# Designing a minibinder against a hemerythrin-like metal-binding protein

The target is a hemerythrin-like metal-binding protein from *Cellulosilyticum*; the sequence used may be a single domain of it. Proteins of this family are typically compact helical bundles that hold metal ions.

Target sequence: MKWKSSYAIGVEAIDKQHERLFDISERIEELFLLPGHMDKFDEIVEIIEELKAYVIYHFNEEQQLMEKIQYPKYFSHLVEHQDFIEKINDFDLHELDHAQQQQLRELVDFIMTWLVEHVLEKDKAFATYCREKNM

Starting binder, a minibinder of 86 residues: QIEIDLDEAEDERAYEALLLLSVTLSEDRAFFALRRGETLTLALEEGDGSRSMTLSADDELASAPGTAIDEEAWRALIGQFARRLQ

A model of the two together, with the target as the first chain:
């Protein structure tokens, strides 16, 4: 999935992390586009683990910022982040075999679709709060 | 009508003993309890605002400041969390 400037919320550190998530997803997409005779399953799994780890890192950074400024919807964000992490961790990459590459694509699509929706609704609301408080 | 969701955030690398309890009281009111080590933070999100208090393990829980939920619900939720801190 490609980064769009319309996804920017106006908080520079968070926007850079969002762009990084899209960069990781583009690396995965490039491997999915390779011809089927080129087996890239192990490489795709490795980058998906990088994506999951970066999502967790990003959520922690976002939560620390929201807590620091006492954002009124901080606890709601914690719940949403926790629920999402549980969902992506329910997907056991180590039990997939090389014939299940489509399930890897479905997971990446789920992660990136969820992130875009979260950014457009919840993170933009956070950015509006920051501007109203001259932060 | 009250729905109780018990959520747990586990990140053994950075956030040990992070425990999150949430209770939805109405469409625009939600109560949260978050434990980090020996501290308990209780929070109410209501509309566009929130109120919270942070308690240590030996703080008295005799009053929840500025609450919009009834005292009985407060005491029940605090009691549940106090038992989990033990």
């Amino acid at each position: 999935m490609k980064w769009k400037s319309s996804y920017a919320i106006g908080v520079e550190a968070i926007d850079k992390q969002h762009e990084r998530l899209f960069d990781i997803s583009e690396r995965i997409e490039e491997l999915f586009l390779l011809p089927g005779h080129m087996d890239k399953f192990d490489e795709i799994v490795e980058i998906i683990e990088e994506l999951k780890a970066y999502v967790i890192y990003h959520f922690n950074e976002e939560q620390q910022l929201m807590e620091k400024i006492q954002y009124p919807k901080y606890f709601s964000h914690l719940v949403e982040h926790q629920d999402f992490i549980e969902k992506i961790n329910d997907f056991d990459l180590h039990e997939l075999d090389h014939a299940q590459q489509q399930q890897l694509r479905e997971l990446v699509d789920f992660i990136m679709t969820w992130l875009v929706e979260h950014v457009l609704e919840k993170d933009k609301a956070f950015a509006t709060y920051c501007r109203e408080k001259n932060m | 009508q009250i729905e109780i969701d018990l959520d747990e955030a586990e990140d053994e690398r950075a956030y040990e003993a992070l425990l999150l309890l949430s209770v939805t009281l109405s469409e625009d009111r939600a109560f949260f309890a978050l434990r980090r080590g020996e501290t308990l933070t209780l929070a109410l999100e209501e509309g566009d605002g929130s109120r919270s208090m942070t308690l240590s393990a030996d703080d008295e829980l005799a009053s929840a400041p500025g609450t919009a939920i009834d005292e009985e619900a407060w005491r029940a939720l605090i009691g549940q969390f106090a038992r989990r801190l033990q």

Nothing on this page was measured in a laboratory: the structures are predictions, and each effect was called from how a structure prediction model rated the interface.

## The site

The binder sits on a patch of the target made from a short loop, Pro72 and Lys73, and the helices on either side of it. Phe75 is the aromatic centre of the patch, with Leu78 and Val79 adding greasy surface nearby. Around them lie polar and charged groups: Glu67, Tyr74, Ser76, Gln82, Asp83 and Glu86.

The starting binder meets this patch mainly with its strands. Its Leu20 rests against the target's Leu78 and Val79, its Phe32 against Phe75, Ser76 and Val79, and its Leu34, Thr41 and Ala43 against Phe75. Binder Arg36 forms a salt bridge with the target's Glu67 and a hydrogen bond to Tyr74. Binder Glu45 lies along Lys73, Phe75 and Ser76, and its side chain hydrogen-bonds to the backbone of Phe75 and Ser76 and to Ser76 itself. At the edge, the backbone of binder Gly47 hydrogen-bonds to Lys73, and Ser50 rests on Pro72.

Each candidate below was made from the running best, which at first is the starting design.

## 1. A9Y

Ala9 is in a loop of the binder and had no lasting contact with the target. The change put a large aromatic ring where there had been only a methyl group.

The candidate is expected to reduce affinity, so the starting design stayed the running best. The new Tyr9 was not placed with any certainty, and the contacts do not explain the drop.

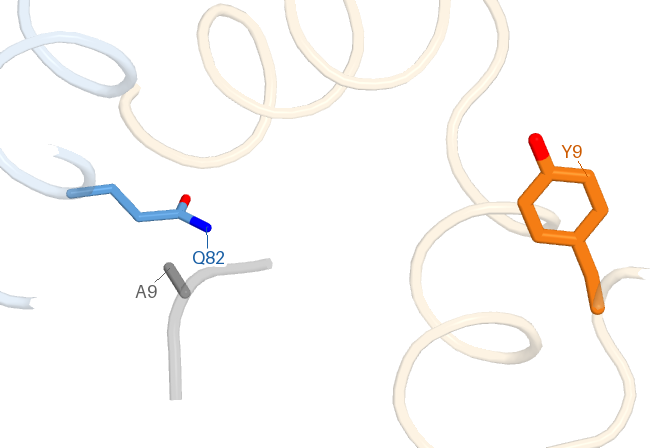
Close-up of A9Y, with the old side chain in gray, the new one in orange and the target's Gln82 in blue. Dashes in these pictures mark polar contacts in a single prediction; only those that persist from model to model count as bonds in the text.

## 2. D7A, A9H and L20Y

Three changes came together. Asp7 and Ala9 are loop residues that made no steady contact with the target. Leu20, on the second strand, lay against the target's Leu78 and Val79.

This candidate ranks far lower than the running best, which was kept. None of the three new side chains had a dependable position. Tyr20 would bring a bulkier, partly polar group to a greasy spot, but the loss cannot be assigned to it or to either loop change from this candidate alone.

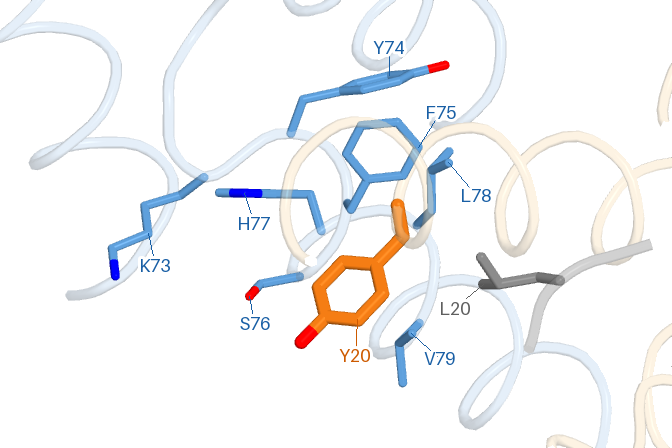
Close-up of L20Y, with the target's Lys73, Tyr74, Phe75, Ser76, His77, Leu78 and Val79 drawn.

## 3. E12V

Glu12 is on the binder's first strand and did not touch the target. The change swapped its negative charge for a small greasy side chain.

It is predicted to improve binding by a large margin, and this candidate became the running best. Val12 makes no steady contact either; the difference shows up around it, because the whole pose shifted. Binder Arg13 gained a salt bridge with the target's Asp83, and binder Tyr15 gained a hydrogen bond to Asp83 and packing against Val79. Phe32 gave up its contact with Ser76. One plausible reason is charge: removing an acidic group may help the first strand settle beside the target's acidic Asp83.

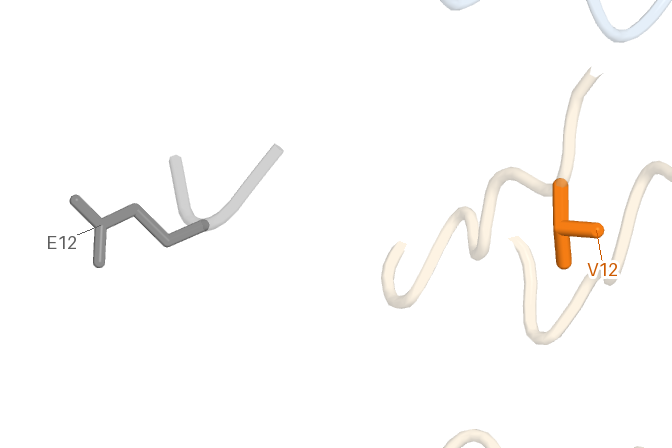
Close-up of E12V, with the old binder laid onto the new pose and no target residue close enough to be drawn.

## 4. E45D

In the running best, Glu45 on the fourth strand lay against the target's Lys73 and Phe75. Its side chain hydrogen-bonded to the backbone of Tyr74, Phe75 and Ser76, and to Ser76 itself. Aspartate keeps the negative charge on a shorter side chain.

The change is computed to be strongly unfavorable, and the running best stood. Asp45 could not be located reliably, so its contacts are unknown. Since the charge is the same, the likely problem is length: the shorter side chain may not reach the same partners.

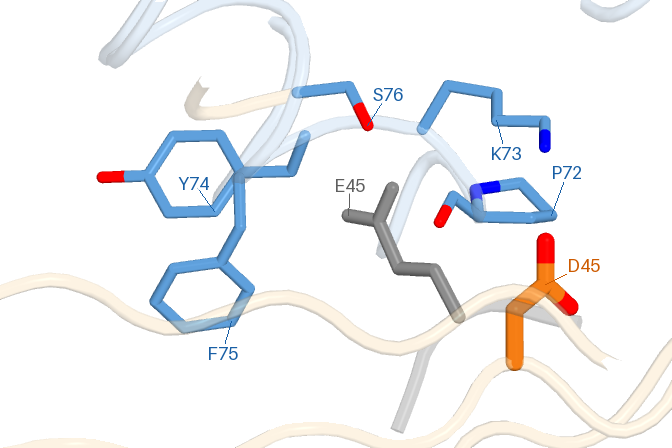
Close-up of E45D, with the target's Pro72, Lys73, Tyr74, Phe75 and Ser76 drawn.

## 5. L18N, F32L and G49W

Leu18, in a loop, rested on the target's Gln82. Phe32, on the third strand, was against Phe75 and Val79. Gly49, on the fifth strand, only grazed Pro72.

Together these changes are expected to make a much weaker binder, and the candidate was dropped. Asn18 lost the contact with Gln82, Leu32 still reached Phe75 and Val79, and Trp49 did no more than graze Pro72 despite its size. Elsewhere, binder Leu19 and Ser22 moved onto Val79 and Glu45 onto Ser76. In exchange, Tyr15 came away from Val79, Leu34 from Phe75, and Glu45 lost its hydrogen bond to the backbone of Tyr74. Swapping a greasy residue for a polar one at 18 may have hurt, but the three effects cannot be separated.

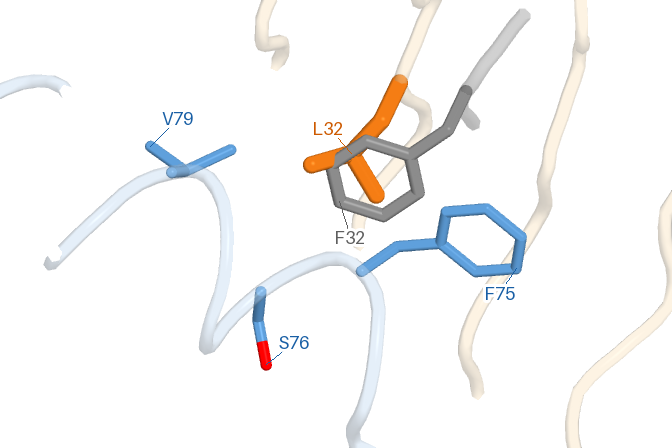
Close-up of F32L, with the target's Phe75, Ser76 and Val79 drawn.

## 6. R13P

Arg13, on the first strand, held the salt bridge with the target's Asp83. Proline has no charge and stiffens the chain.

This candidate is predicted to impair binding severely, leaving the running best in place. The model gave no trustworthy position for Pro13. Whatever its exact place, an uncharged side chain cannot form a salt bridge with Asp83, which probably accounts for part of the loss.

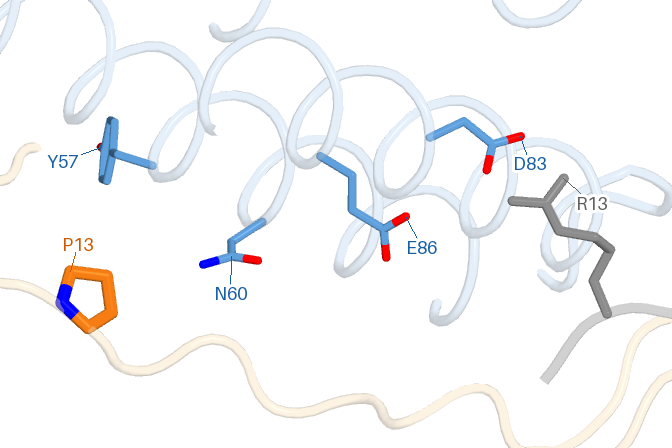
Close-up of R13P, with the target's Tyr57, Asn60, Asp83 and Glu86 drawn.

## 7. L20Y

Here the change at position 20 was made alone. In the running best, Leu20 packed against the target's Phe75.

The candidate ranks far lower, and the running best was unchanged. Tyr20 turned up against Val79 instead of Phe75. Phe32 picked up Ser76, while Tyr15 lost Val79. Tyrosine is larger than leucine and carries a polar hydroxyl, so it may suit this greasy spot poorly.

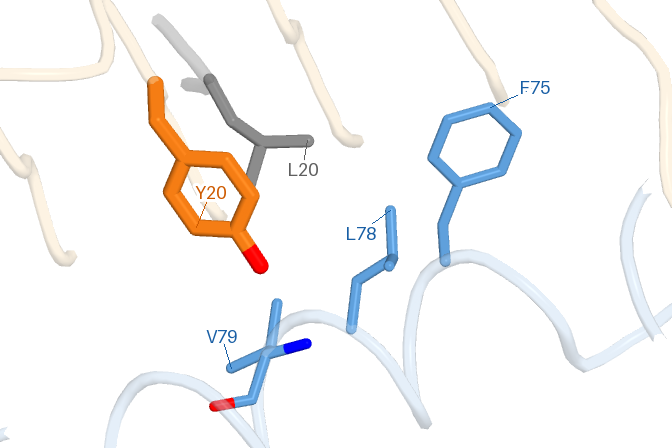
Close-up of L20Y, with the target's Phe75, Leu78 and Val79 drawn.

## 8. L20P

The same Leu20, with its contact to the target's Phe75, was replaced by proline, which is compact and rigid.

The change is computed to be highly unfavorable, and the candidate was not carried forward. Pro20 rested on Val79 and Gln82, and the pose shifted. Phe32 gained Ser76, Leu34 gained Leu78 and Ser50 gained Phe75, but Tyr15 lost both Val79 and Gln82, and Leu18 lost Gln82. Proline lacks the backbone N–H that strands use for pairing, so it may have disturbed the binder's own second strand.

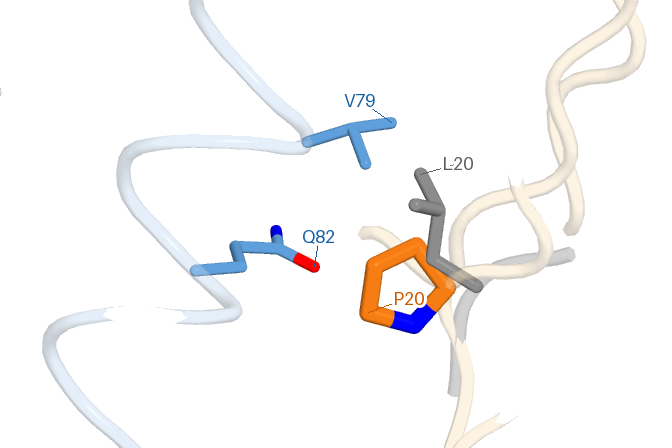
Close-up of L20P, with the old binder laid onto the new pose and the target's Val79 and Gln82 drawn.

## 9. Q1E, E60R and E71G

These changes lie away from the interface. Gln1 and Glu60 are in loops and Glu71 is in the binder's helix; none had a steady contact with the target.

Even so, the trio is expected to reduce affinity sharply, and the running best held. None of the new residues was placed with assurance. The contacts offer no explanation, and nothing shows which change mattered.

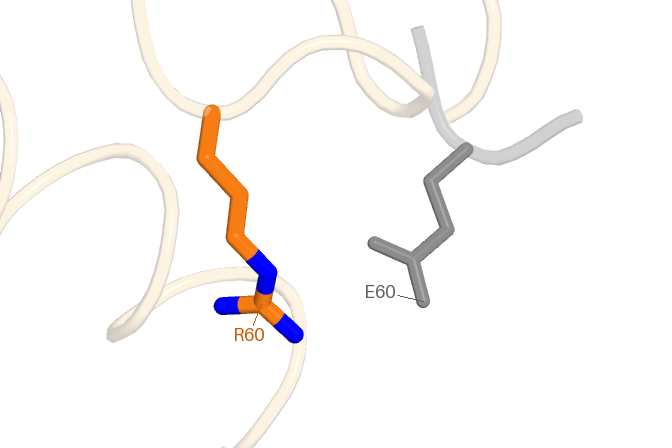
Close-up of E60R, with no target residue close enough to be drawn.

## 10. L18M, F32V and G47E

Leu18 touched the target's Gln82, Phe32 packed against Phe75 and Val79, and the backbone of Gly47 hydrogen-bonded to Lys73. The changes brought in a longer flexible side chain, a smaller one without a ring, and a negatively charged one.

The candidate is expected to be a far weaker binder, so it was set aside. All three new side chains had uncertain positions. Valine offers less surface than phenylalanine to the target's Phe75, which may be part of the story, though the changes were not tested apart here.

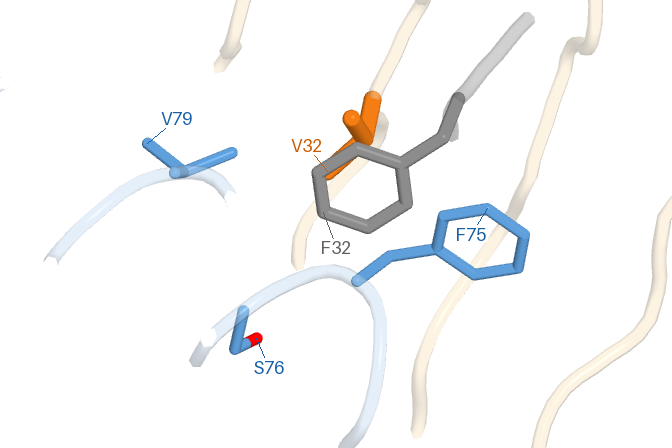
Close-up of F32V, with the target's Phe75, Ser76 and Val79 drawn.

## 11. L20F

Leu20, against the target's Phe75, was exchanged for phenylalanine, which is greasy like leucine but larger and aromatic.

It ranks lower than the running best, which stayed. Phe20 actually covered more of the target, reaching Phe75, Leu78 and Val79. Tyr15 also met Glu86, and Phe32 met Ser76. Against that, Glu45 lost its hydrogen bond to the backbone of Tyr74. The bulk of the ring may cost more in fit than its extra contacts return.

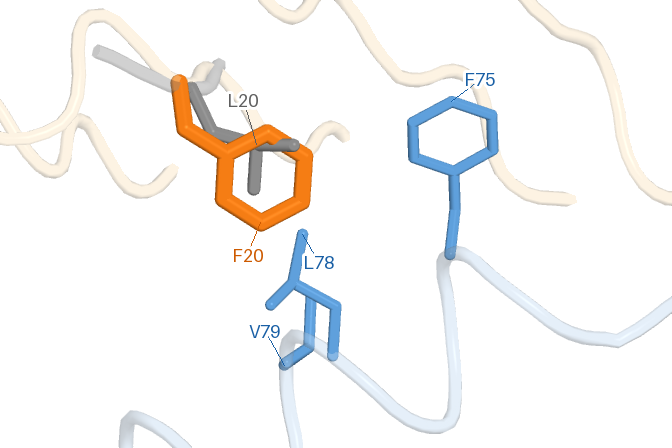
Close-up of L20F, with the target's Phe75, Leu78 and Val79 drawn.

## 12. E45K

Glu45 was still lying along the target's Lys73 and Phe75 and hydrogen-bonding through its side chain to the backbone of Tyr74, Phe75 and Ser76 and to Ser76 itself. Lysine reverses its charge.

This is predicted to impair binding by a wide margin, and the running best remained. No reliable position was found for Lys45. A positive side chain here would sit near the target's own Lys73, and repulsion between like charges is a reasonable explanation.

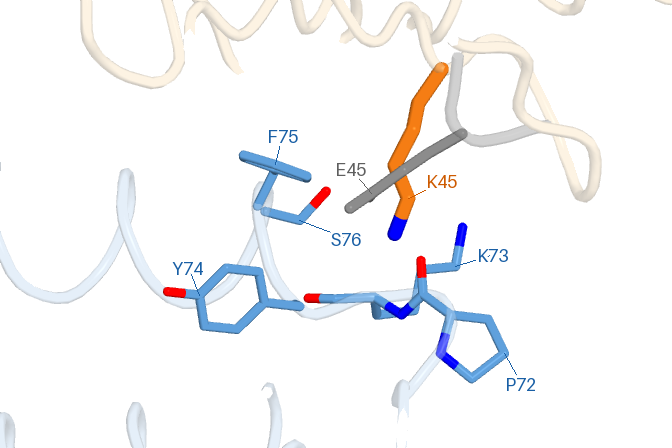
Close-up of E45K, with the target's Pro72, Lys73, Tyr74, Phe75 and Ser76 drawn.

## 13. Y15F, L18V and A43F

Tyr15 packed on the target's Val79, Gln82 and Asp83 and hydrogen-bonded to Asp83. Leu18 touched Gln82, and Ala43, on the fourth strand, lay against Phe75.

The combination is computed to be very unfavorable, and it was not kept. The new side chains were all poorly defined. Phenylalanine has no hydroxyl, so Phe15 cannot make the side-chain hydrogen bond to Asp83, but how much that counted next to the other two changes is unknown.

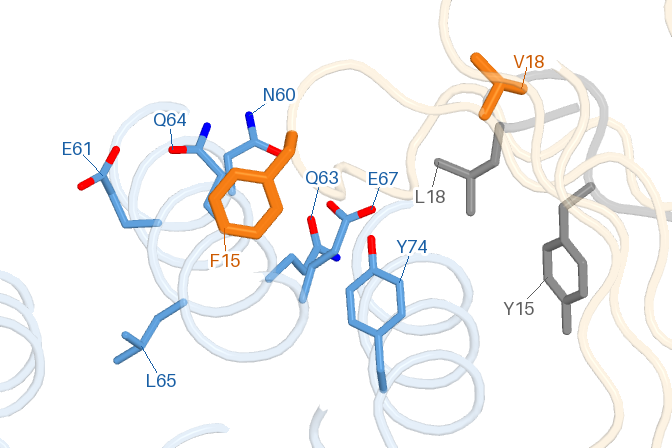
Close-up of Y15F and L18V, with the target's Asn60, Glu61, Gln63, Gln64, Leu65, Glu67 and Tyr74 drawn.

## 14. L18I, L34V and E45Q

Leu18 rested on the target's Gln82 and Leu34 on Phe75. Glu45 had its packing on Lys73 and Phe75 and its hydrogen bonds along Tyr74, Phe75 and Ser76. The first two changes were modest in size; the third removed a charge.

The candidate ranks far below the running best, which carried on. The model was unsure of every new side chain. Glutamine is about as long as glutamate but neutral, so a weaker attraction to Lys73 may have contributed; the test does not isolate it.

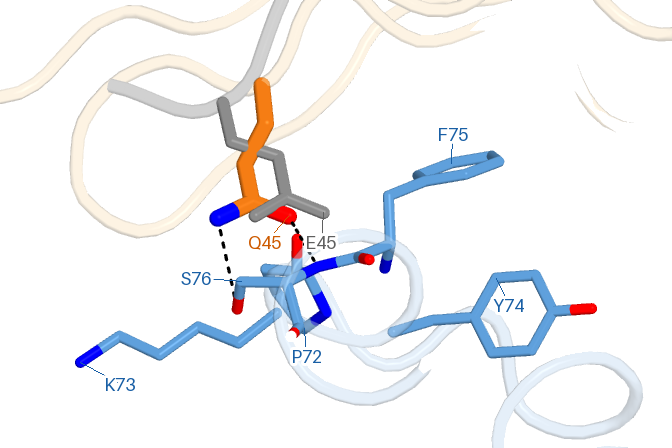
Close-up of E45Q, with the target's Pro72, Lys73, Tyr74, Phe75 and Ser76 drawn.

## 15. R13E, E45Q and D48E

Arg13 formed the salt bridge with the target's Asp83, Glu45 held Lys73, Phe75 and the neighbouring backbone, and Asp48, in a loop, just brushed Pro72.

Affinity is expected to fall steeply with these changes, and the running best was retained. The new residues again lacked dependable positions. Glu13 would set a negative charge near Asp83 in place of a positive one, a likely source of repulsion, although the other changes may share the blame.

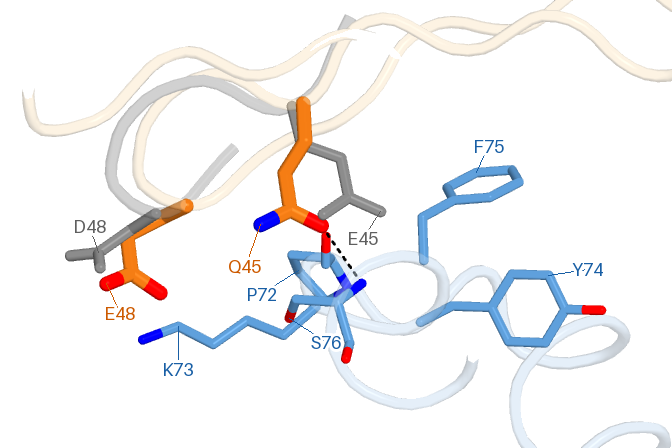
Close-up of E45Q and D48E, with the target's Pro72, Lys73, Tyr74, Phe75 and Ser76 drawn.

## 16. E16R, L21I and L34Q

Glu16, in a loop, and Leu21, on the second strand, had no steady contact with the target. Leu34, on the third strand, packed against Phe75.

The set is expected to enhance affinity, a plain gain though not a large one, and this candidate became the running best. Arg16 and Ile21 still did not touch the target, and Gln34 kept the contact with Phe75. Glu45 lost its hydrogen bond to the backbone of Tyr74. Trading an acidic residue for a basic one at 16 may favor a target patch that includes Asp83 and Glu86, but no single change can be credited.

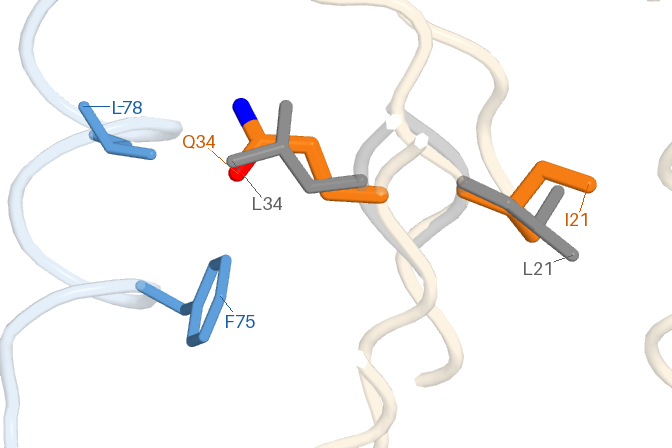
Close-up of L34Q and L21I, with the target's Phe75 and Leu78 drawn.

## 17. L18R, F32I and G47S

In the new running best, Leu18 packed on the target's Leu78 and Gln82, Phe32 on Phe75 and Val79, and the backbone of Gly47 hydrogen-bonded to Lys73.

This candidate is predicted to bind much more weakly, and it went no further. Arg18 kept Leu78 and Gln82 and added hydrogen bonds to Asn60, Gln63 and Gln82. Ile32 held Phe75 but lost Val79. Ser47 only skimmed Lys73, whose backbone hydrogen bond passed to binder Glu46. The new polar contacts evidently did not make up for the rest; the loss of the aromatic ring at 32 is one possible cause among the three changes.

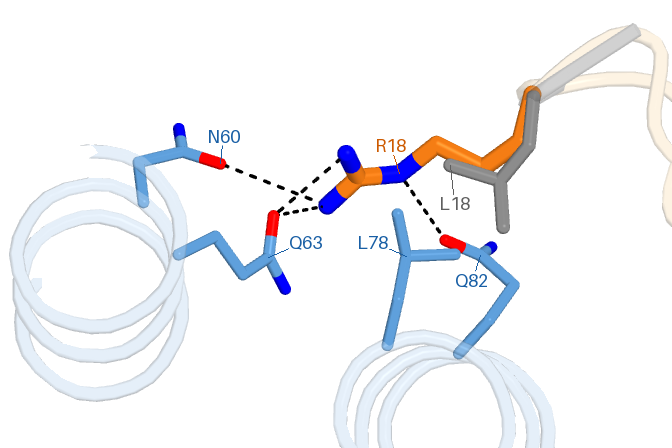
Close-up of L18R, with the target's Asn60, Gln63, Leu78 and Gln82 drawn.

## 18. F32L

Phe32, packed against the target's Phe75 and Val79, was changed alone to leucine, which is greasy but has no ring.

The change is computed to be markedly unfavorable, and the running best was kept. Leu32 had no well-defined position. Greasiness alone seems not to be enough here; the flat aromatic surface facing Phe75 is probably what leucine fails to replace.

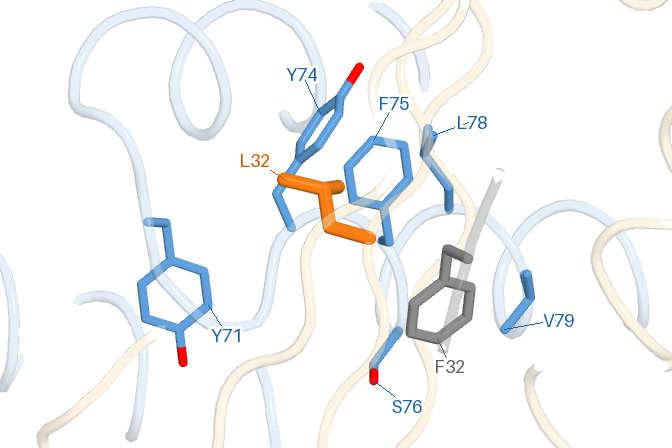
Close-up of F32L, with the target's Tyr71, Tyr74, Phe75, Ser76, Leu78 and Val79 drawn.

## 19. Y15Q, G47E and G49F

Tyr15 packed on the target's Val79, Gln82 and Asp83 and hydrogen-bonded to Asp83. Gly47 gave its backbone hydrogen bond to Lys73, and Gly49 slightly touched Pro72.

Together the changes rank lower, and the running best was not replaced. Gln15 kept the hydrogen bond to Asp83 and the contact with Gln82 but no longer covered Val79. Glu47 and Phe49 made only slight contact with Lys73 and Pro72. Glu45 gained Pro72 and a hydrogen bond to the backbone of Tyr74, and Phe32 gained Ser76. Losing the ring of Tyr15 may matter, but the changes were not separated.

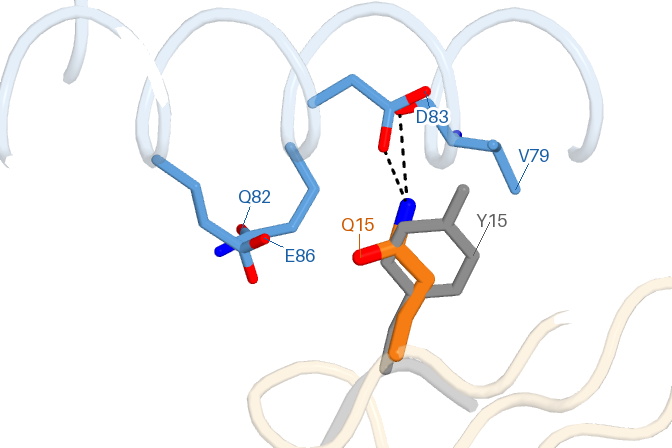
Close-up of Y15Q, with the target's Val79, Gln82, Asp83 and Glu86 drawn.

## The final design

The best design overall is the candidate from trial 16, which carries E12V, E16R, L21I and L34Q. It is expected to be a far stronger binder than the starting design, and its interface is predicted with confidence.

Final binder: QIEIDLDEAEDVRAYRALLLISVTLSEDRAFFAQRRGETLTLALEEGDGSRSMTLSADDELASAPGTAIDEEAWRALIGQFARRLQ

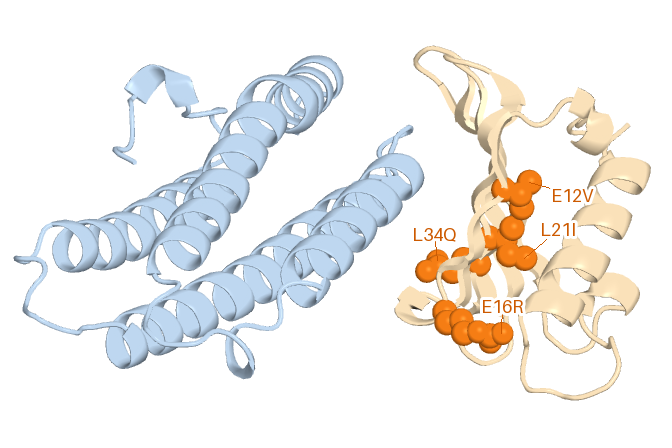
The whole final complex, with the target in pale blue, the binder in pale orange and the side chains that differ from the start as orange spheres.

## What this target wants from a binder

The predictions favor a greasy, partly aromatic centre over the target's Phe75, ringed by well-placed charges.

At position 32, keep phenylalanine: leucine alone was predicted to be much worse, and candidates carrying valine or isoleucine also fell. At position 20, keep leucine. Tyrosine and proline were far worse and phenylalanine was worse, even with more contacts. Position 34 is more tolerant, since glutamine kept its contact with Phe75 within a favorable set.

At position 45, the predictions favor glutamate, with both its length and its negative charge, beside Lys73 and the backbone of Phe75 and Ser76. Aspartate and lysine each failed alone, and glutamine appeared only in losing sets. At position 13, a positive charge suits Asp83; proline lost it at a large predicted cost. Tyrosine at 15 serves Asp83 and Val79 together, though its replacements were tested only in company. The same doubt applies to Leu18 and Gly47, where every substitution came in a losing group.

Arg36, facing Glu67, and Thr41 and Ser50 were never varied, so their importance is untested.

Finally, residues off the interface still count. Removing the negative charge at 12 brought the largest predicted gain without any direct contact, while A9Y was unfavorable for reasons the contacts do not show. The predictions favor avoiding extra acid near Asp83, bulk at position 20 and the loss of the ring at position 32.